Biochemist: How does this 65-residue minibinder sit on its target, a bacterial DUF4440 domain-containing protein?

Target: MSKQQQDFKTFMKERQQVAAAYVSGDSGPLGRVVAQESPATFMSPGGGVVKGTKEVWSRYQQDAGRFEPGSTTELEVLDMAAGDTVAYWTGIQKAQARMKGEPEPVANKLRVTEVFRREGDSWKLVHRHADPLTEPKH

Starting design: DDEEIDDDEFDLAYDYLRERLGDFDEDELRRFYRLVLQVRKDGRHKGDKEAIFREAFRELLLQFF

Backbone model:
């Protein structure tokens, strides 16, 4: 395993903790992971595309505000790869979230792909695509 | 896709979101209203406005991940 591949694998442990903070309403850790220099895009589960470094960060902050403490999430990595300057993971995100205006917990399962670029010594999120994981009929 | 908007129902959707989310932008309101129309078209709650709005609201919440 290359140094970059090992470094990204270690970083994905941080990405899991960042996701846990986000679904509990805390976008602070995500603020350290979003791109600062590179253009960014976000394709949310509701559809549409947000483009722009500042615009994507603003949208993540706004969306994080819809969550309440006591939520949980897990990132199941199906595949990942890293080169010198670009890395990705793809997989399933499951969540059991407490959300504003909803007294009952909200369960969600998503298909997720995220792309990162190297900015200095850090991996920075430049693209997230998430959509619902549909269940087969049975 | 249709630009037909029932002003009274759109106002009810606004009030519903304000009560539950506090602040929200126009895009979130339009997404919610379209979900209300979609849930009504599905027919699961036939005539039960509260149930329609509640299901539409839970669908909206899934979009914030």
């Amino acid at each position: 395993m290359s140094k970059q591949q090992q470094d990204f694998k270690t970083f994905m442990k941080e990405r899991q903790q960042v996701a846990a903070a986000y679904v509990s309403g805390d976008s602070g850790p995500l603020g350290r992971v979003v791109a600062q220099e590179s253009p960014a895009t976000f394709m949310s589960p509701g559809g549409g595309v947000v483009k722009g470094t500042k615009e994507v960060w603003s949208r993540y902050q706004q969306d994080a505000g819809r969550f309440e403490p006591g939520s949980t999430t897990e990132l199941e990595v199906l595949d990942m790869a890293a080169g010198d300057t670009v890395a990705y993971w793809t997989g399933i995100q499951k969540a059991q979230a407490r959300m504003k205006g909803e007294p009952e917990p909200v369960a969600n399962k998503l298909r997720v792909t995220e792309v990162f670029r190297r900015e200095g010594d850090s991996w920075k999120l430049v693209h997230r695509h998430a959509d619902p994981l549909t269940e087969p009929k049975h | 896709d249709d630009e037909e908007i029932d002003d009274d129902e759109f106002d009810l959707a606004y009030d519903y979101l304000r009560e539950r989310l506090g602040d929200f932008d126009e895009d979130e309101l339009r997404r919610f209203y379209r979900l209300v129309l979609q849930v009504r078209k599905d027919g699961r709650h036939k005539g039960d406005k509260e149930a329609i709005f509640r299901e539409a609201f839970r669908e909206l919440l899934l979009q914030f991940f």

Structural biologist: The structures and outcomes here are all computed predictions, with no binding measurements behind them. The binder leans mainly on its third helix and tail. Its Phe64 lies against target Asp63, Arg66, Phe67 and Met99, while its terminal Phe65 occupies a largely hydrophobic pocket lined by Val23, Phe67, Ala95, Ala97, Met99, Asn108 and Leu110. Binder Asp23, Asp25 and Glu28 add polar contacts around target Gln62 and Arg66.

Biochemist: What does Arg31His/Phe64Asp do in the binder?

Structural biologist: Predicted binding is greatly reduced. No reliable bound arrangement emerges, so the new contacts are unknown. Burying a carboxylate where the ring sat is probably costly, but replacing Arg31, which hydrogen-bonds to the backbone of target Gly47, may contribute.

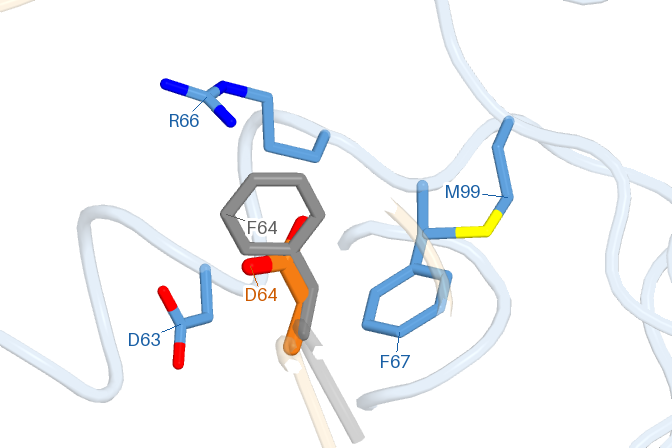
Phe64Asp beside target Asp63, Arg66, Phe67 and Met99, with the old side chain gray, the new one orange and target residues blue. In every panel, a dashed line is a polar contact in that particular model; the text follows the consensus of the predictions, so the two can differ.

Biochemist: And Phe64Arg alone?

Structural biologist: It also sharply reduces predicted binding. Arginine forms a salt bridge with target Asp63 but brings positive charge close to target Arg59 and Arg66, and binder Phe65 loses touch with Ala97 and Met99. Repulsion and poorer packing likely outweigh the bridge.

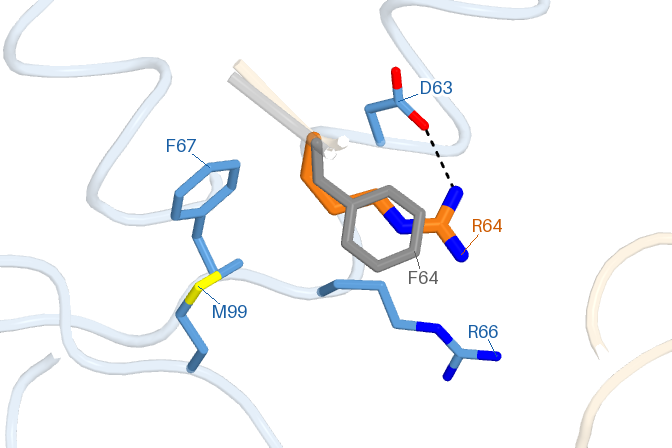
Phe64Arg with target Asp63, Arg66, Phe67 and Met99.

Biochemist: How does Arg58Lys/Phe65Met fare?

Structural biologist: There is a large reduction in predicted binding. Lysine gives up the third helix's salt bridge from position 58 to target Glu102, along with a hydrogen bond to Pro105. Methionine reaches target Gln93 but loses Ala95, Ala97, Met99 and Asn108. Either mutation could be responsible.

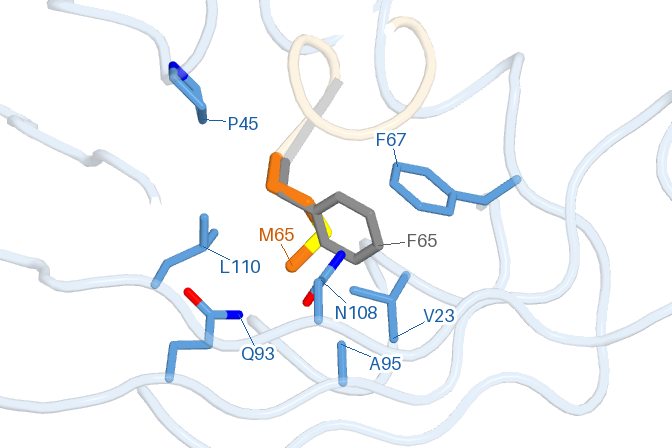
Phe65Met among target Val23, Phe67, Gln93, Ala95 and Leu110.

Biochemist: What about Glu28Ser/Arg58Lys?

Structural biologist: Predicted binding is reduced. In the second helix, serine loses glutamate's hydrogen bond to target Gln62 and salt bridge to Arg66. Lys58 touches target Glu102 without pairing with its charge. New backbone hydrogen bonds elsewhere apparently don't compensate.

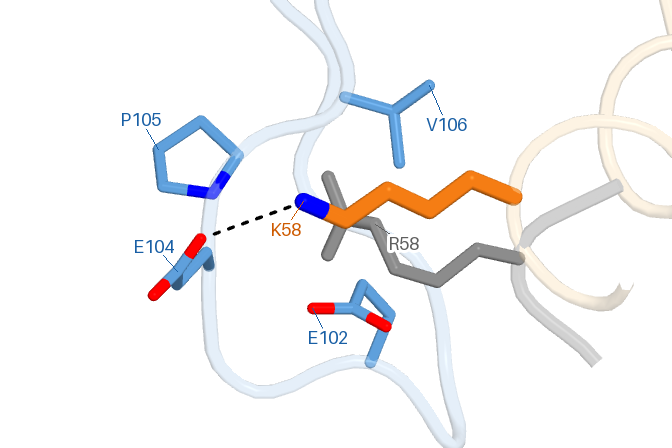
Arg58Lys near target Glu102, Pro105 and Val106.

Biochemist: What happens with Gln63Asp?

Structural biologist: Predicted binding is improved, making this the best design so far and the base for further mutations. Glutamine, near the end of the third helix, simply rests against target Gly46. Aspartate adds hydrogen bonds to target Ser44 and the Gly46 backbone, plus a salt bridge to Arg59, so a short acid seems to suit this spot. Binder Arg31 also pairs with the target's own Asp63.

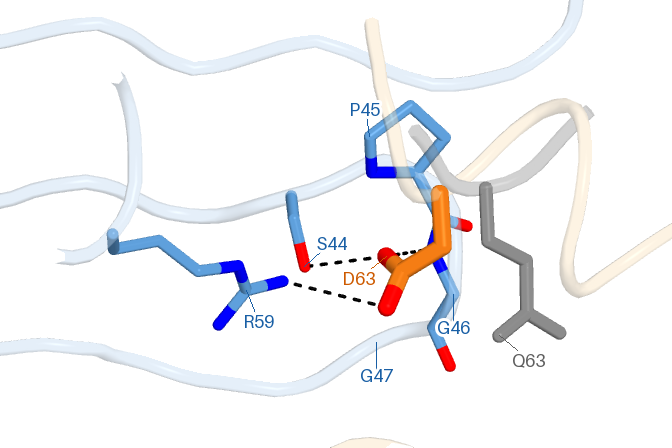
Gln63Asp beside target Ser44, Gly46 and Arg59.

Biochemist: And adding Asp23Glu/Phe57Arg?

Structural biologist: That reduces predicted binding. Loop residue 23 keeps its backbone hydrogen bond to target Arg66, while position 57 exchanges packing against target Gly101 for a salt bridge to Glu102. The ring's packing may be worth more, though the two mutations can't be separated.

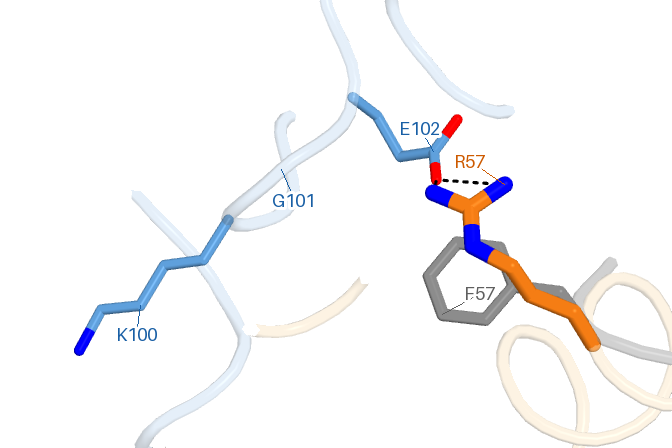
Phe57Arg near target Lys100, Gly101 and Glu102.

Biochemist: What comes of Asp25His/Phe64Ile?

Structural biologist: Again, predicted binding is reduced. Histidine touches target Gln62 without aspartate's hydrogen bond. Isoleucine loses target Arg66, and neighboring Phe65 loses Val23 and Ala97 in the pocket. Branching close to the backbone may fit poorly here.

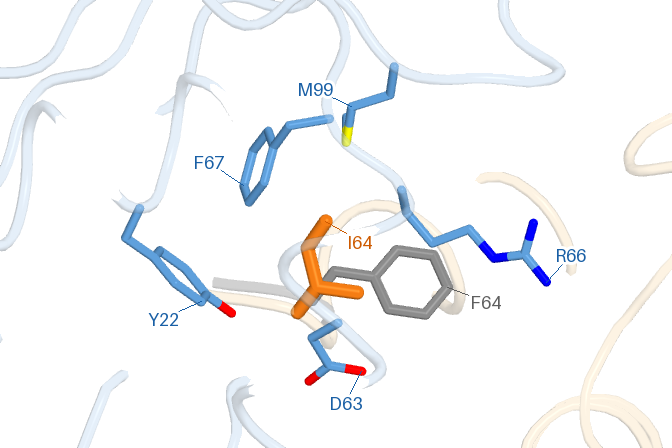
Phe64Ile with target Tyr22, Arg66, Phe67 and Met99.

Biochemist: How about Asp25Thr/Leu62Ala?

Structural biologist: Predicted binding is essentially unchanged, and the pair isn't kept. Threonine preserves the hydrogen bond to target Gln62, and binder Asp27 adds another. Alanine only grazes target Asn108, where leucine packed, a loss that is either small or offset.

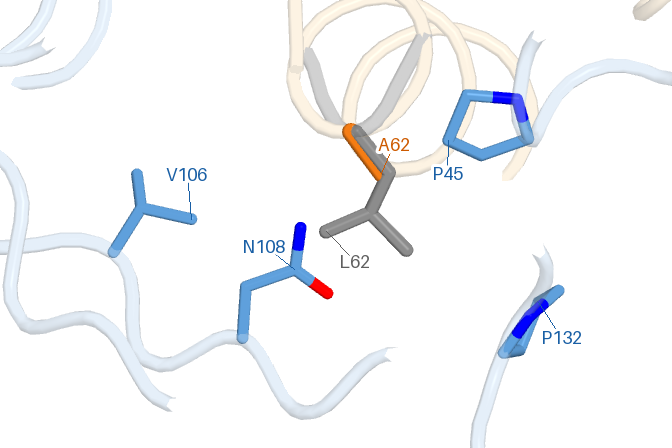
Leu62Ala near target Pro45, Asn108 and Pro132.

Biochemist: What does Phe65Leu do?

Structural biologist: It greatly reduces predicted binding. The backbone still hydrogen-bonds to target Arg128, but the side chain no longer reaches Val23, Ala97 or Met99. Since this is the only mutation, it suggests the pocket needs the ring's size and shape as well as hydrophobicity.

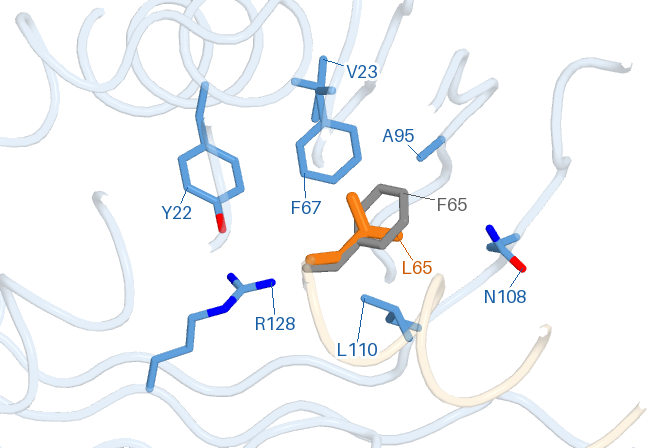
Phe65Leu among target Val23, Phe67, Ala95, Leu110 and Arg128.

Biochemist: And Leu21Trp, in the first helix?

Structural biologist: Predicted binding is reduced. Tryptophan stays against target Arg66 and adds packing and a hydrogen bond at Lys100, while binder Leu35 leaves target Gly46. These contacts don't readily explain the decline.

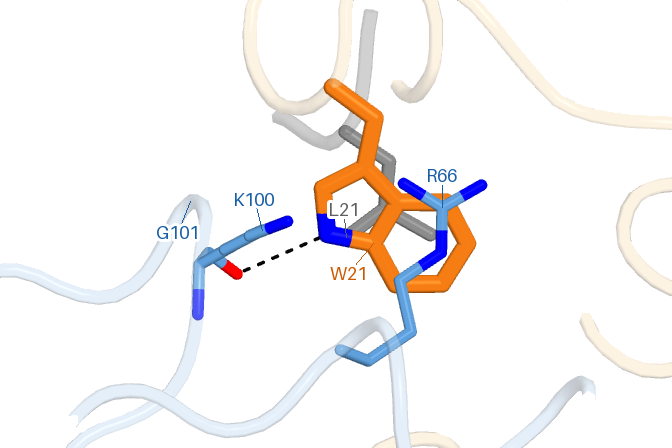
Leu21Trp beside target Arg66, Lys100 and Gly101.

Biochemist: What is the effect of Asp25Gln/Asp63Trp?

Structural biologist: A steep reduction in predicted binding. Tryptophan lies against target Gly46 and Arg59 but forfeits the salt bridge and the hydrogen bonds to Ser44 and Gly46. Glutamine also drops the hydrogen bond to target Gln62. Added bulk seems a poor substitute for these polar links.

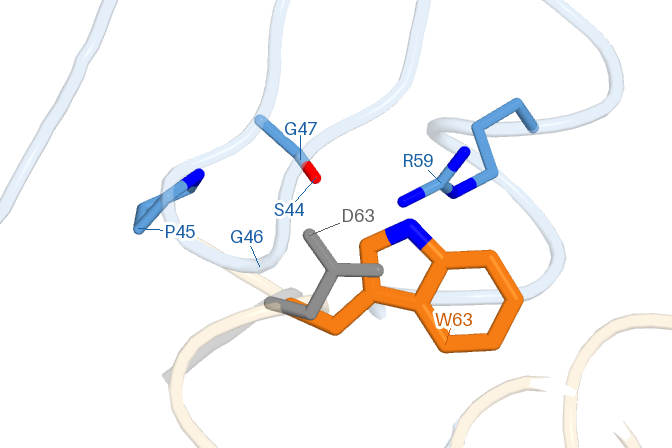
Asp63Trp with target Ser44, Gly46 and Arg59.

Biochemist: How does Leu21Trp/Phe64Leu compare?

Structural biologist: It improves predicted binding, so both mutations join Gln63Asp in the best design so far. Trp21 again reaches target Lys100. Leu64 keeps all of phenylalanine's partners, including target Arg66, which isoleucine lost, and binder Arg20 regains target Gly101. Because tryptophan alone is unfavorable, leucine makes the difference in its presence, perhaps by letting both settle around Arg66. Whether leucine would help alone is unknown.

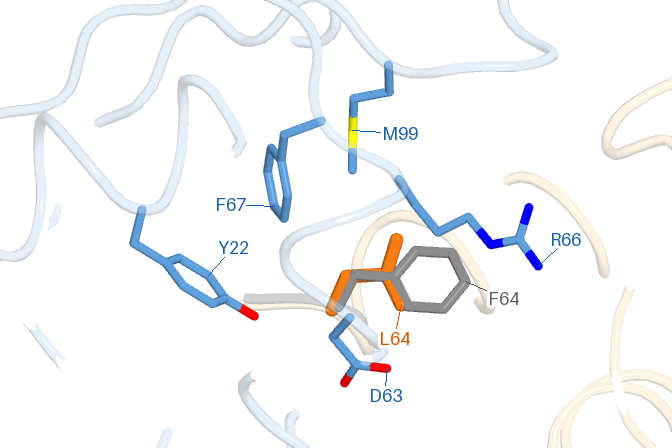
Phe64Leu among target Tyr22, Asp63, Arg66, Phe67 and Met99.

Biochemist: What does Asp25Thr/Leu62Ala do on this background?

Structural biologist: It leaves predicted binding about unchanged and isn't carried forward. Alanine sheds most of leucine's packing against target Pro45, Asn108, Leu110 and Pro132. Binder Thr25 and Asp27 both hydrogen-bond to target Gln62, which may compensate.

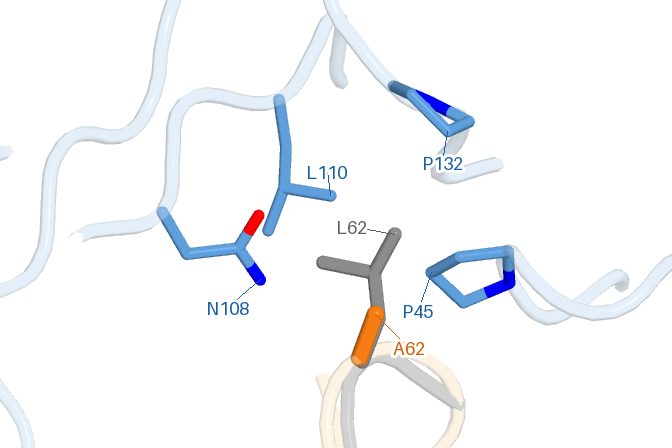
Leu62Ala with target Pro45, Asn108, Leu110 and Pro132.

Biochemist: And Leu62Ala/Phe65Leu?

Structural biologist: Predicted binding is strongly reduced. Ala62 retains only target Asn108, Leu65 loses Val23, Ala97, Met99 and Asn108 in the pocket, and binder Trp21 leaves target Lys100. Given its effect alone, Phe65Leu is the likelier cause.

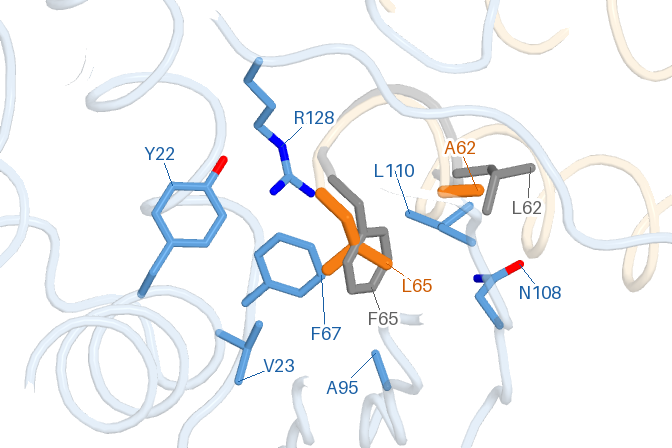
Leu62Ala/Phe65Leu near target Val23, Phe67, Asn108 and Leu110.

Biochemist: What about Arg34Pro/Asp63Gly?

Structural biologist: Predicted binding is roughly unchanged, so neither is kept. Position 34, in the second helix, has no lasting target contact either way. Glycine loses aspartate's polar links and merely brushes target Ser44, Pro45 and Gly46. New hydrogen bonds to target Gln62 and Asn108 may make up for that, so the aspartate appears helpful but not essential.

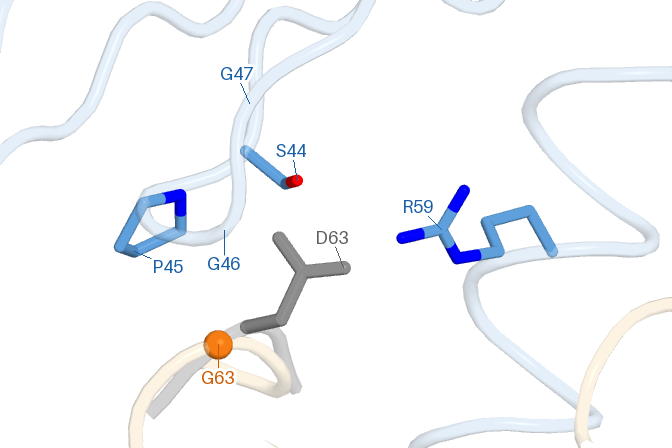
Asp63Gly beside target Ser44, Pro45, Gly46 and Arg59.

Biochemist: And Asp63Glu?

Structural biologist: It reduces predicted binding. The charge is the same, yet glutamate makes only glancing contact with target Ser44, Gly46 and Arg59. Its extra methylene probably puts the carboxylate out of position.

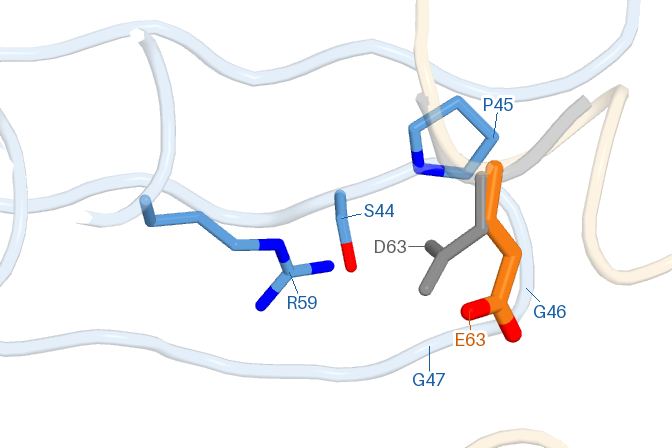
Asp63Glu near target Ser44, Gly46 and Arg59.

Biochemist: Which design is best overall?

Structural biologist: The one carrying Leu21Trp/Gln63Asp/Phe64Leu. Its predicted binding is greatly improved over the start, and its interface is modelled with confidence.

Final design: DDEEIDDDEFDLAYDYLRERWGDFDEDELRRFYRLVLQVRKDGRHKGDKEAIFREAFRELLLDLF

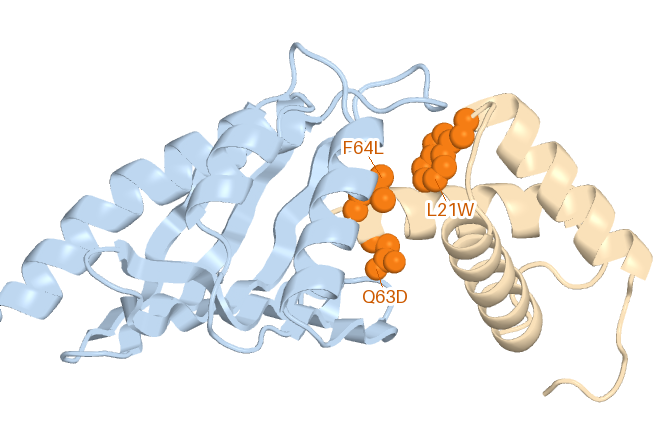
The final complex, with the target pale blue, the binder pale orange and the Leu21Trp/Gln63Asp/Phe64Leu side chains as orange spheres.

Biochemist: So what does this target want from a binder?

Structural biologist: The predictions favor an interface carried by the binder's C-terminal residues. That means phenylalanine at 65 to fill the hydrophobic pocket, a nonpolar side chain at 64, best as leucine paired with Trp21, and a short acid at 63 facing target Ser44 and Arg59. They also favor keeping polar partners for target Gln62 and Arg66 at binder positions 25 and 28, while position 62 tolerates alanine alongside Thr25. They argue against smaller side chains at 65, charge at 64, glutamate or bulky residues at 63, and Trp21 without Leu64.